Antibody replacements at the surface of SepF

The target is SepF, a bacterial cell division protein, here from the Terrabacteria group. The site centres on a helix, together with the loop leading into it and the strands beside it. The binder is an antibody Fv, with numbering sequential along each chain. All structures are computed, and every effect on binding is a call made from a predicted interface, with nothing measured.

Target sequence: MADAGHRVPEVLVIVPTSFEEIPHVVQALREYKSVVLNLAAMSPDYTQRTIDFITGGTHAMDGNCERIGEGIFLFTPNCVRVSNQNQTSSV

Starting binder: VH: EVQLVESGGGLVQPGGSLRLSCSASGFTFSFYEMHWVRQVPGKGLVWISFTNQDGSQTAYADSVRGRFIISRDNAKNTLYLEMNNLRGEDTAVYYCARGKFGLDDWGQGTLVTVSS VL: DIQLTQSPDSLAVSLGERATINCKSSQSLSAGDGLIDLLNWYQQRPGQPPRLLIHWADSRASGVPDRFSGSGFGTDFTLTITSLQAEDVAIYYCQQNKDKTATFGQGTKLEIK

In silico complex, binder last:
Amino acid sequence: MADAGHRVPEVLVIVPTSFEEIPHVVQALREYKSVVLNLAAMSPDYTQRTIDFITGGTHAMDGNCERIGEGIFLFTPNCVRVSNQNQTSSV
Amino acid sequence: EVQLVESGGGLVQPGGSLRLSCSASGFTFSFYEMHWVRQVPGKGLVWISFTNQDGSQTAYADSVRGRFIISRDNAKNTLYLEMNNLRGEDTAVYYCARGKFGLDDWGQGTLVTVSS
Amino acid sequence: DIQLTQSPDSLAVSLGERATINCKSSQSLSAGDGLIDLLNWYQQRPGQPPRLLIHWADSRASGVPDRFSGSGFGTDFTLTITSLQAEDVAIYYCQQNKDKTATFGQGTKLEIK
């Protein structure tokens, strides 16, 4: 039986090598998991398609999208607040 | 050490053909998009063509579409540009470059001169 | 086709000072509703092949000094060089790779005043 009364916060770290793995990211967000996506192993010609796909799916669920590094992105469900503590050179 | 070495440039008459090669070493060639970019001496960079990792997708600048053919041989770590029906405006230094999140390594270029 | 227009065509800046180069795109280069912008910056010193400085508008390539920075989004982009050095004399190009025809801007020549 699924433990529907417990919500354990989960963050998945995914380093995809093919576009076929990308629908799993959207499914993880539907399950209220956050995803750190690292595109370093993915073919460059799929980068724009991948980012557009996941961003569209995340926005459809009122989730959050953030770039957090070179080729590294964070996607969260709407119940997660994201704050960037990164400092810029002007600080 | 990443190296890209172009060859096959030279003097050719208008209407002629020429085939450029780019020999790659120091990285896994099949993991990268490959591009050709040309530069008329004293002028700016002009993108010419690209091919994806396995050669299944290509694109060309309008000025060369139908005349130039990009291809790659991943077993030989070599990128090619077959140039047909050459014109004076094709005179340039031709660079090969590899692409990931930009064109992050370039060869030294090979000069193609189209004149009668 | 996406057209890129750089400004100025040339500039002269004193050593140690700041240089600013602009690139304007005829179409938005954003992907992921602004998560990335598909614009790159290159440096070409006299007699050398081009060198990648910045990808995705603001990400410095490996080995590029932090005095080089990129900014902007959508259609308007800026390359900033602080603490200008003599070796920064070059022509600078922006390039889009939003579509498969990865076109370049016309270039901006940077000289020491």

The target helix presents residues from Pro44 to His59. At the outset, the heavy chain sits near its beginning, around Ser43, Pro44 and Asp45. The light chain lies farther along and reaches across to strand residues Arg67 and Phe73. Each design is built on and compared with the reference, the best design so far, which is initially the starting binder.

Carrying heavy Gln53 to Ser, the binder is predicted to bind better than the reference. In CDR-H2, the glutamine touches and hydrogen-bonds to target Ser43. The serine instead makes hydrogen bonds with target Asp45, including one involving backbone, while heavy Phe31 gains contact with target Met42 and Ser43. A short hydroxyl side chain suits an aspartate and may let the neighbouring loop settle closer. Heavy Lys100 loses its bond to target Ala40, and light Lys98 its contact with target Gln48. This design becomes the reference.

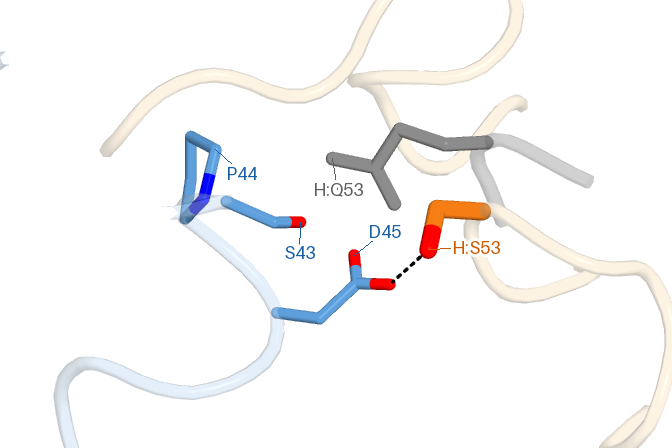
Heavy Gln53 to Ser beside target Ser43, Pro44 and Asp45, with the old side chain gray, the new one orange and the target's residues blue. Dashes in these pictures mark polar contacts in a single prediction; some don't hold up in repeat predictions, and the text doesn't count them.

Heavy Asn52 to Phe with heavy Phe101 to His, in CDR-H2 and CDR-H3, strengthens predicted binding to the target. The asparagine only grazes target Asp45, whereas the phenylalanine rests against it. His101 keeps the old ring's contact with target Thr47 and adds Pro44. Broader coverage of the start of the helix may outweigh the light chain's lost packing at target Gln48 and Glu70, though neither replacement can be credited alone. Both go into the reference.

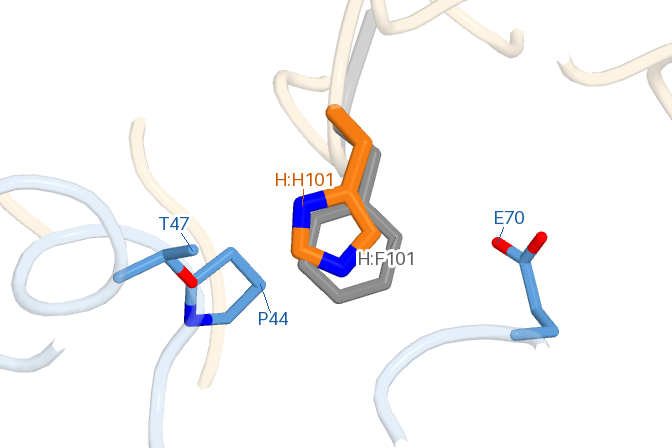
Heavy Phe101 to His, with target Pro44, Thr47 and Glu70.

The thing to know about light Trp56 to Gln is that it is predicted to weaken the interaction greatly. This CDR-L2 tryptophan lies against target Thr47, Arg67, Gly71 and Phe73, bridging helix and strands. Glutamine merely brushes Thr47 and Arg67, and heavy His101 also loses Thr47. A slim polar side chain probably cannot cover the surface that the broad indole does. Trp56 stays.

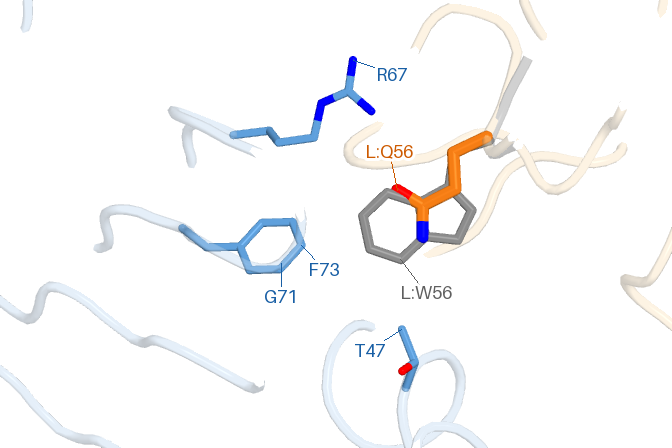
Light Trp56 to Gln, with target Thr47, Arg67, Gly71 and Phe73.

With heavy Tyr32 to Phe, the binder is expected to bind about as well as the reference. Either ring at this CDR-H1 position rests against target Pro44, a common pairing for proline. The tyrosine hydroxyl therefore seems dispensable, but removing it brings no clear gain and the reference keeps Tyr32.

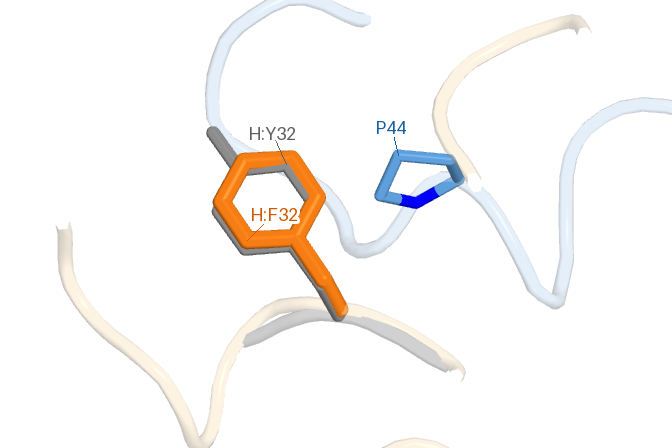
Heavy Tyr32 to Phe, with target Pro44.

In CDR-L1, light Leu35 to Ala sharply weakens modelled binding. The leucine nestles among target Ile51, Cys65, Glu66, Arg67, Phe73 and Phe75, a largely hydrophobic patch between helix and strands. Alanine keeps only Phe73 of that packing and adds a backbone hydrogen bond with Arg67. Its methyl group likely leaves too much of the patch uncovered, and the replacement is dropped.

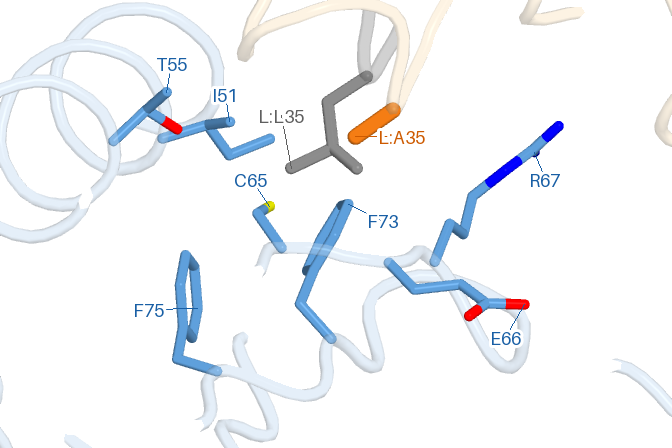
Light Leu35 to Ala, with target Ile51, Cys65, Arg67, Phe73, Phe75 and their neighbours.

The point about heavy Phe31 to Leu is that it weakens the computed interaction. The CDR-H1 phenylalanine spreads along target Ala41 through Pro44 and has a backbone hydrogen bond with Ser43. Leucine makes only glancing contact with Ser43 and Pro44. Hydrophobicity alone seems insufficient here, with the reach and flat face of the ring probably mattering too. Phe31 stays.

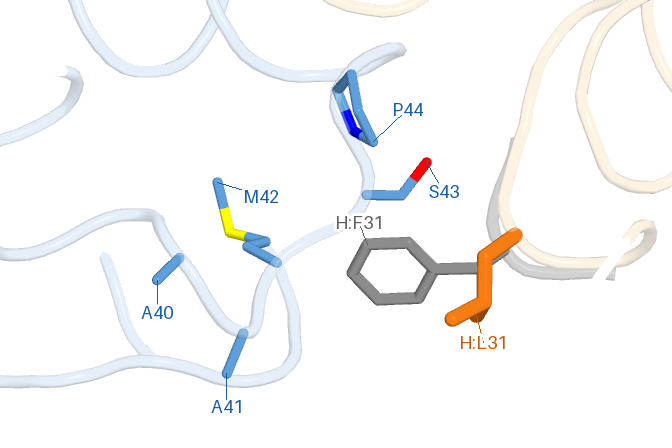
Heavy Phe31 to Leu, with the target stretch from Ala40 to Pro44.

Carrying heavy Tyr32 to Met, the binder is predicted to bind worse than the reference. Methionine still touches target Pro44, and heavy Phe52 and Ser53 even gain contacts with target Tyr46 and Ser43, so the contacts do not explain the decline. Since phenylalanine is tolerated, a rigid ring may suit the proline, or support the binder's loop, better than a flexible chain. Tyr32 is kept.

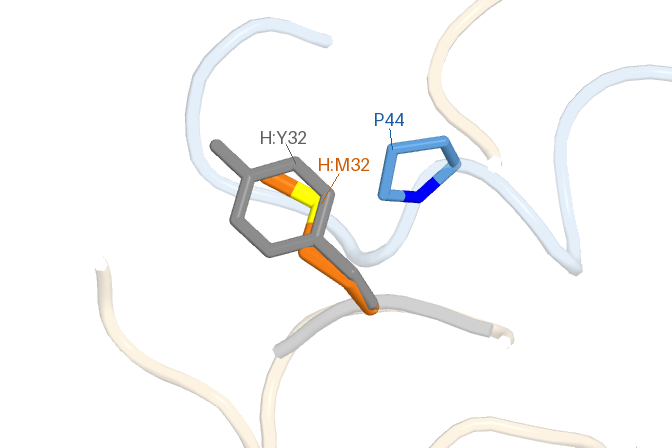
Heavy Tyr32 to Met, with target Pro44.

The CDR-L1 replacement light Gly32 to Ser greatly weakens predicted binding. The glycine makes a backbone hydrogen bond with target Asp52 on the helix. With serine, the complex cannot be placed reliably, so its new contacts are unknown. Glycine may permit a close approach or a backbone shape that even a small side chain disturbs. It remains in the reference.

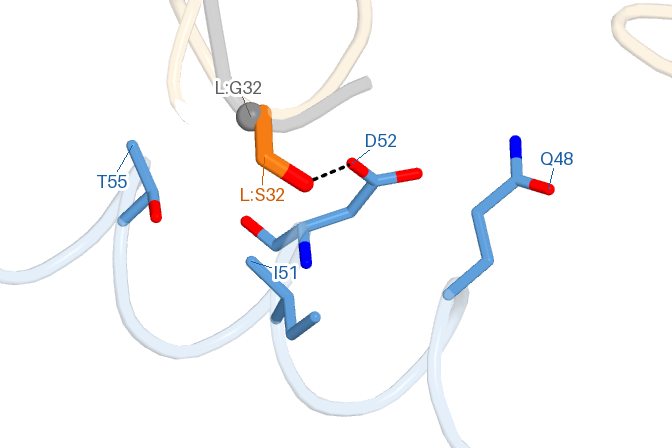
Light Gly32 to Ser, with target Gln48, Ile51, Asp52 and Thr55.

What matters about light Asn97 to Arg is that it strengthens the modelled interaction. Both residues at this CDR-L3 position are only marginally in contact with target Gln48, so direct contacts offer no explanation. Elsewhere, light Asp99 gains hydrogen bonding with Gln48 and heavy Phe52 reaches target Tyr46. Heavy Glu33 trades its hydrogen bond to target Asp45 for packing, and heavy His101 loses target Thr47. The arginine may act indirectly by repositioning the loops. This design becomes the reference.

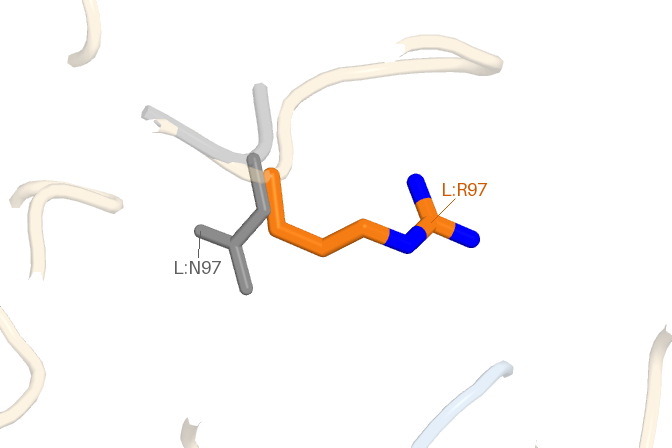
Light Asn97 to Arg, with no target residue close enough to be drawn.

With light Asp33 to His and light Ile36 to Tyr, the binder is expected to bind far worse than the reference. In CDR-L1, His33 keeps the aspartate's contact with target His59 and adds a hydrogen bond and packing with Thr55. Tyr36 meets target Ile51, where the isoleucine meets Phe73. Meanwhile light Leu35 loses target Ile51 and Phe75, suggesting that the added bulk unseats it. The two effects cannot be separated, and neither replacement is kept.

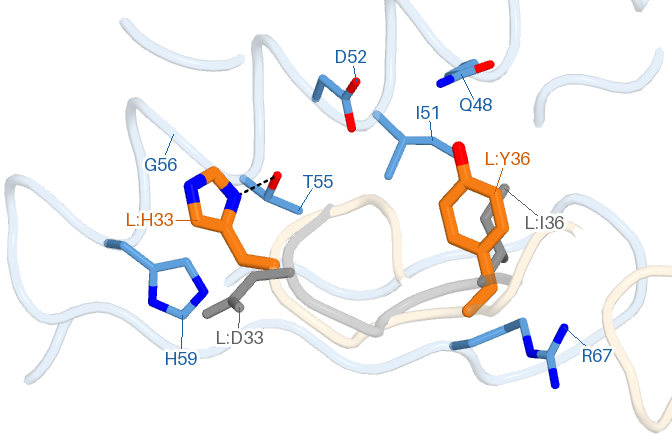
Light Asp33 to His and Ile36 to Tyr, with target residues including Ile51, Thr55 and His59.

Heavy Phe52 to Asn with light Gly32 to Asp, in CDR-H2 and CDR-L1, sharply weakens computed binding. Asparagine gives up the ring's hold on target Asp45 and Tyr46, only skimming the former. Asp32 loses the glycine's hydrogen bond and puts a negative charge near target Asp52, as light Asp33 now does too. Light Leu35 also loses target Ile51. Repulsion and lost packing could both contribute, and the pair is dropped.

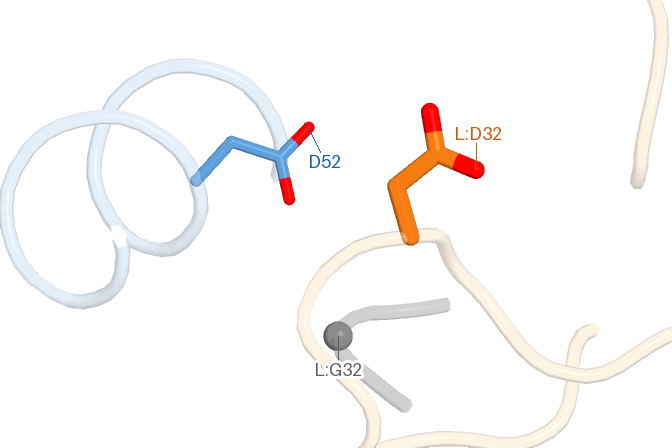
Light Gly32 to Asp beside target Asp52, with the old binder laid onto the new pose.

The thing to know about heavy Ser56 to Tyr is that it leaves the predicted interaction about the same. The CDR-H2 serine is at the fringe of the site, just brushing target Tyr46, and the tyrosine finds no lasting contact. A larger side chain apparently adds little when it has no partner. The reference keeps Ser56.

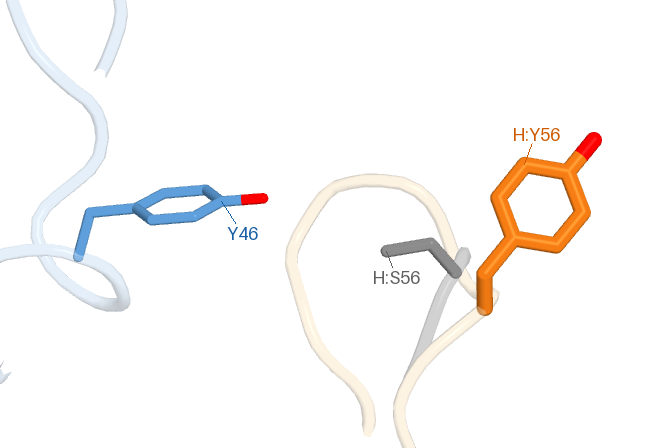
Heavy Ser56 to Tyr, with target Tyr46.

Carrying heavy Phe52 to Ile, the binder is predicted to bind worse than the reference. Isoleucine holds on to target Asp45 but no longer reaches Tyr46, and light Asp99 loses its hydrogen bonds with target Gln48. This single replacement supports a role for the phenylalanine itself, whose ring probably spans the adjacent helix residues better than a short branched chain. Phe52 stays.

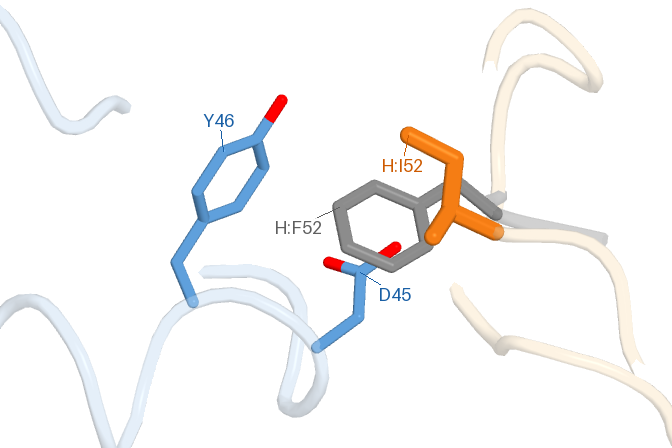
Heavy Phe52 to Ile, with target Asp45 and Tyr46.

In CDR-H1, heavy Glu33 to Asp weakens expected binding to the target. Both side chains touch target Asp45 and hold a negative charge close to it, so shortening does not relieve that pairing. The visible change is that light Asp99 loses its hydrogen bonds with target Gln48. A small shift in how the binder sits may be responsible, though the local contacts do not show why. Glu33 is kept.

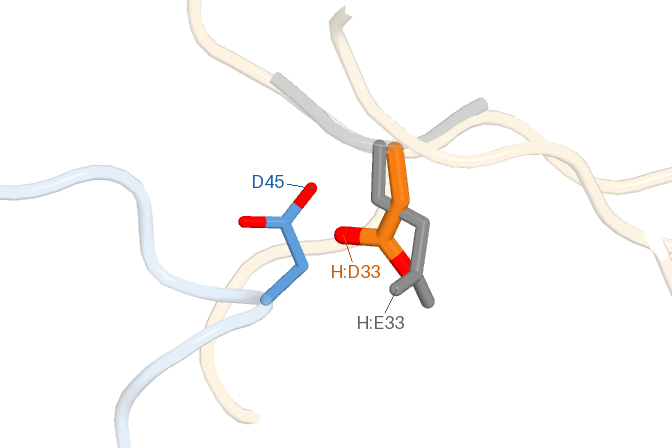
Heavy Glu33 to Asp, with target Asp45.

The point about heavy Phe31 to Ser with light Trp56 to Met is that the pair greatly weakens the modelled interaction. Ser31 has no stable contact with the target loop that the phenylalanine covers. Met56 only grazes target Thr47 and Arg67, giving up Gly71 and Phe73, and heavy Tyr32 and Glu33 lose packing as well. The result fits the earlier losses of each ring alone, although their shares here are unknown. Both aromatics stay.

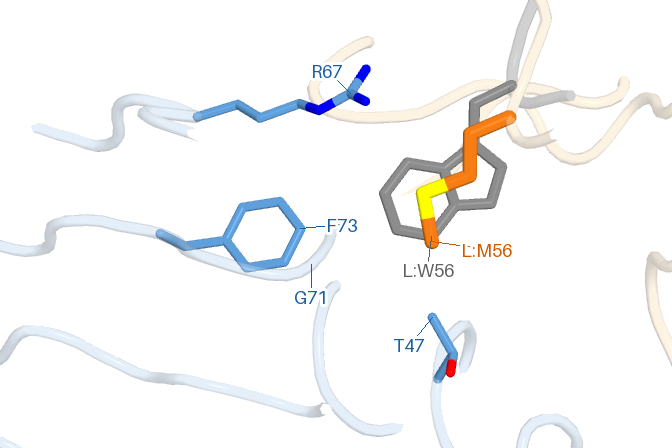
Light Trp56 to Met, with target Thr47, Arg67, Gly71 and Phe73.

With light Gly32 to Ile, the binder is predicted to bind far worse than the reference. Isoleucine lies against target Gln48, Ile51, Asp52 and Thr55, but the glycine's backbone hydrogen bond is gone. Light Leu35 loses target Ile51, light Asp33 loses His59, and heavy Phe52 loses Tyr46. Taken with serine and aspartate, this suggests that a side chain here displaces the loop even when it makes contacts of its own. Gly32 stays.

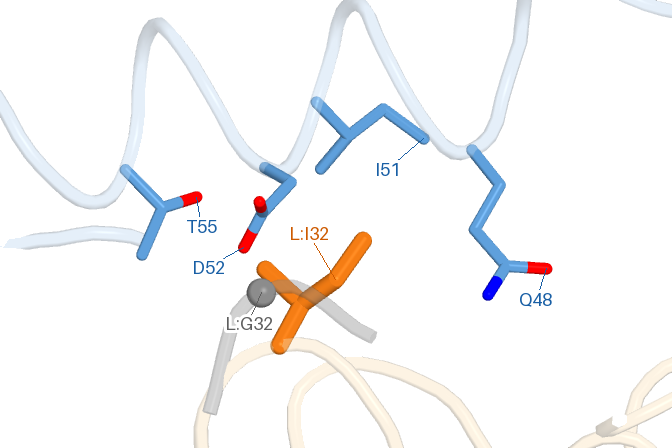
Light Gly32 to Ile, with target Gln48, Ile51, Asp52 and Thr55.

Light Ser59 to Ala with light Lys98 to Leu, in CDR-L2 and CDR-L3, weakens predicted binding. The serine's faint contacts with target Arg67 and Glu70 disappear, while leucine, like lysine, scarcely meets target Gln48. Light Asp99 loses a hydrogen bond with Gln48. These polar edge residues may help position their neighbours, but the cost cannot be assigned to either one. Neither replacement is kept.

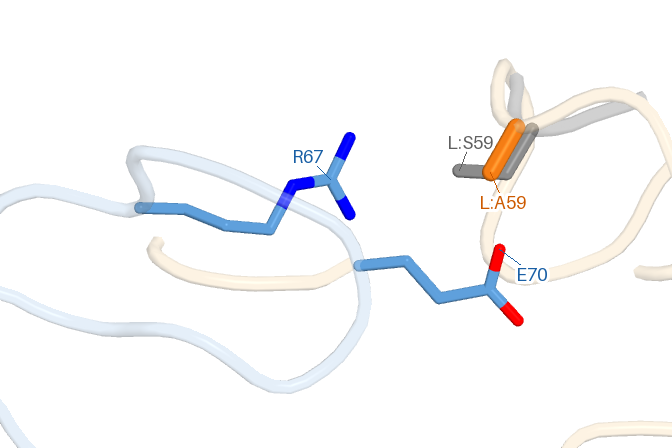
Light Ser59 to Ala, with target Arg67 and Glu70.

The best design overall carries heavy Asn52 to Phe, Gln53 to Ser and Phe101 to His, with light Asn97 to Arg. Its interface is modelled with confidence, and its predicted binding is far better than that of the starting binder.

Final binder: VH: EVQLVESGGGLVQPGGSLRLSCSASGFTFSFYEMHWVRQVPGKGLVWISFTFSDGSQTAYADSVRGRFIISRDNAKNTLYLEMNNLRGEDTAVYYCARGKHGLDDWGQGTLVTVSS VL: DIQLTQSPDSLAVSLGERATINCKSSQSLSAGDGLIDLLNWYQQRPGQPPRLLIHWADSRASGVPDRFSGSGFGTDFTLTITSLQAEDVAIYYCQQRKDKTATFGQGTKLEIK

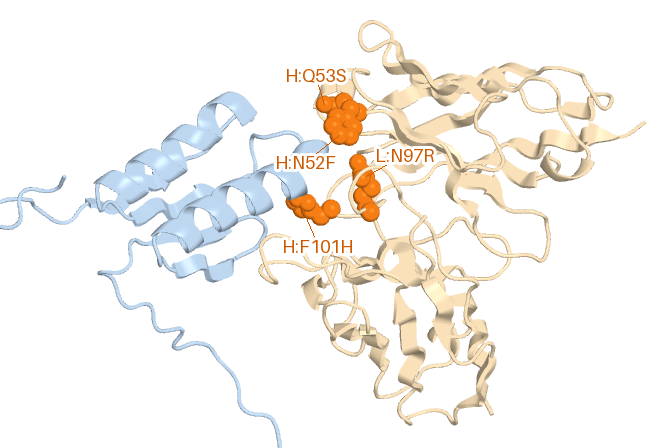
The whole final complex, with the target pale blue, the binder pale orange and the side chains that differ from the start as orange spheres.

For this target, the predictions favor aromatic cover around the start of the helix: heavy Phe31 along target Ala41 to Pro44, Tyr or Phe at heavy 32 against Pro44, and heavy Phe52 across Asp45 and Tyr46. They also favor a small hydrogen-bonding serine at heavy 53 for target Asp45, and Glu over Asp at heavy 33.

Between helix and strands, they favor the hydrophobic bulk of light Leu35 among target Ile51, Phe73 and Phe75, and the broad ring of light Trp56 from Thr47 to Phe73. Light 32 is best left as glycine beside target Asp52. Light Arg97 is favored, perhaps indirectly, and the hydrogen bonds from light Asp99 to target Gln48 appear worth preserving. The final model also retains the salt bridge from light Asp58 to target Arg67 and the hydrogen bond from light His55 to Glu70, though neither position is varied.

The predictions argue against swapping those aromatic rings for nonaromatic side chains, shrinking light Leu35, or adding bulk or negative charge to CDR-L1 where it meets the helix. New contacts are a poor trade when the existing packing shifts to make room for them.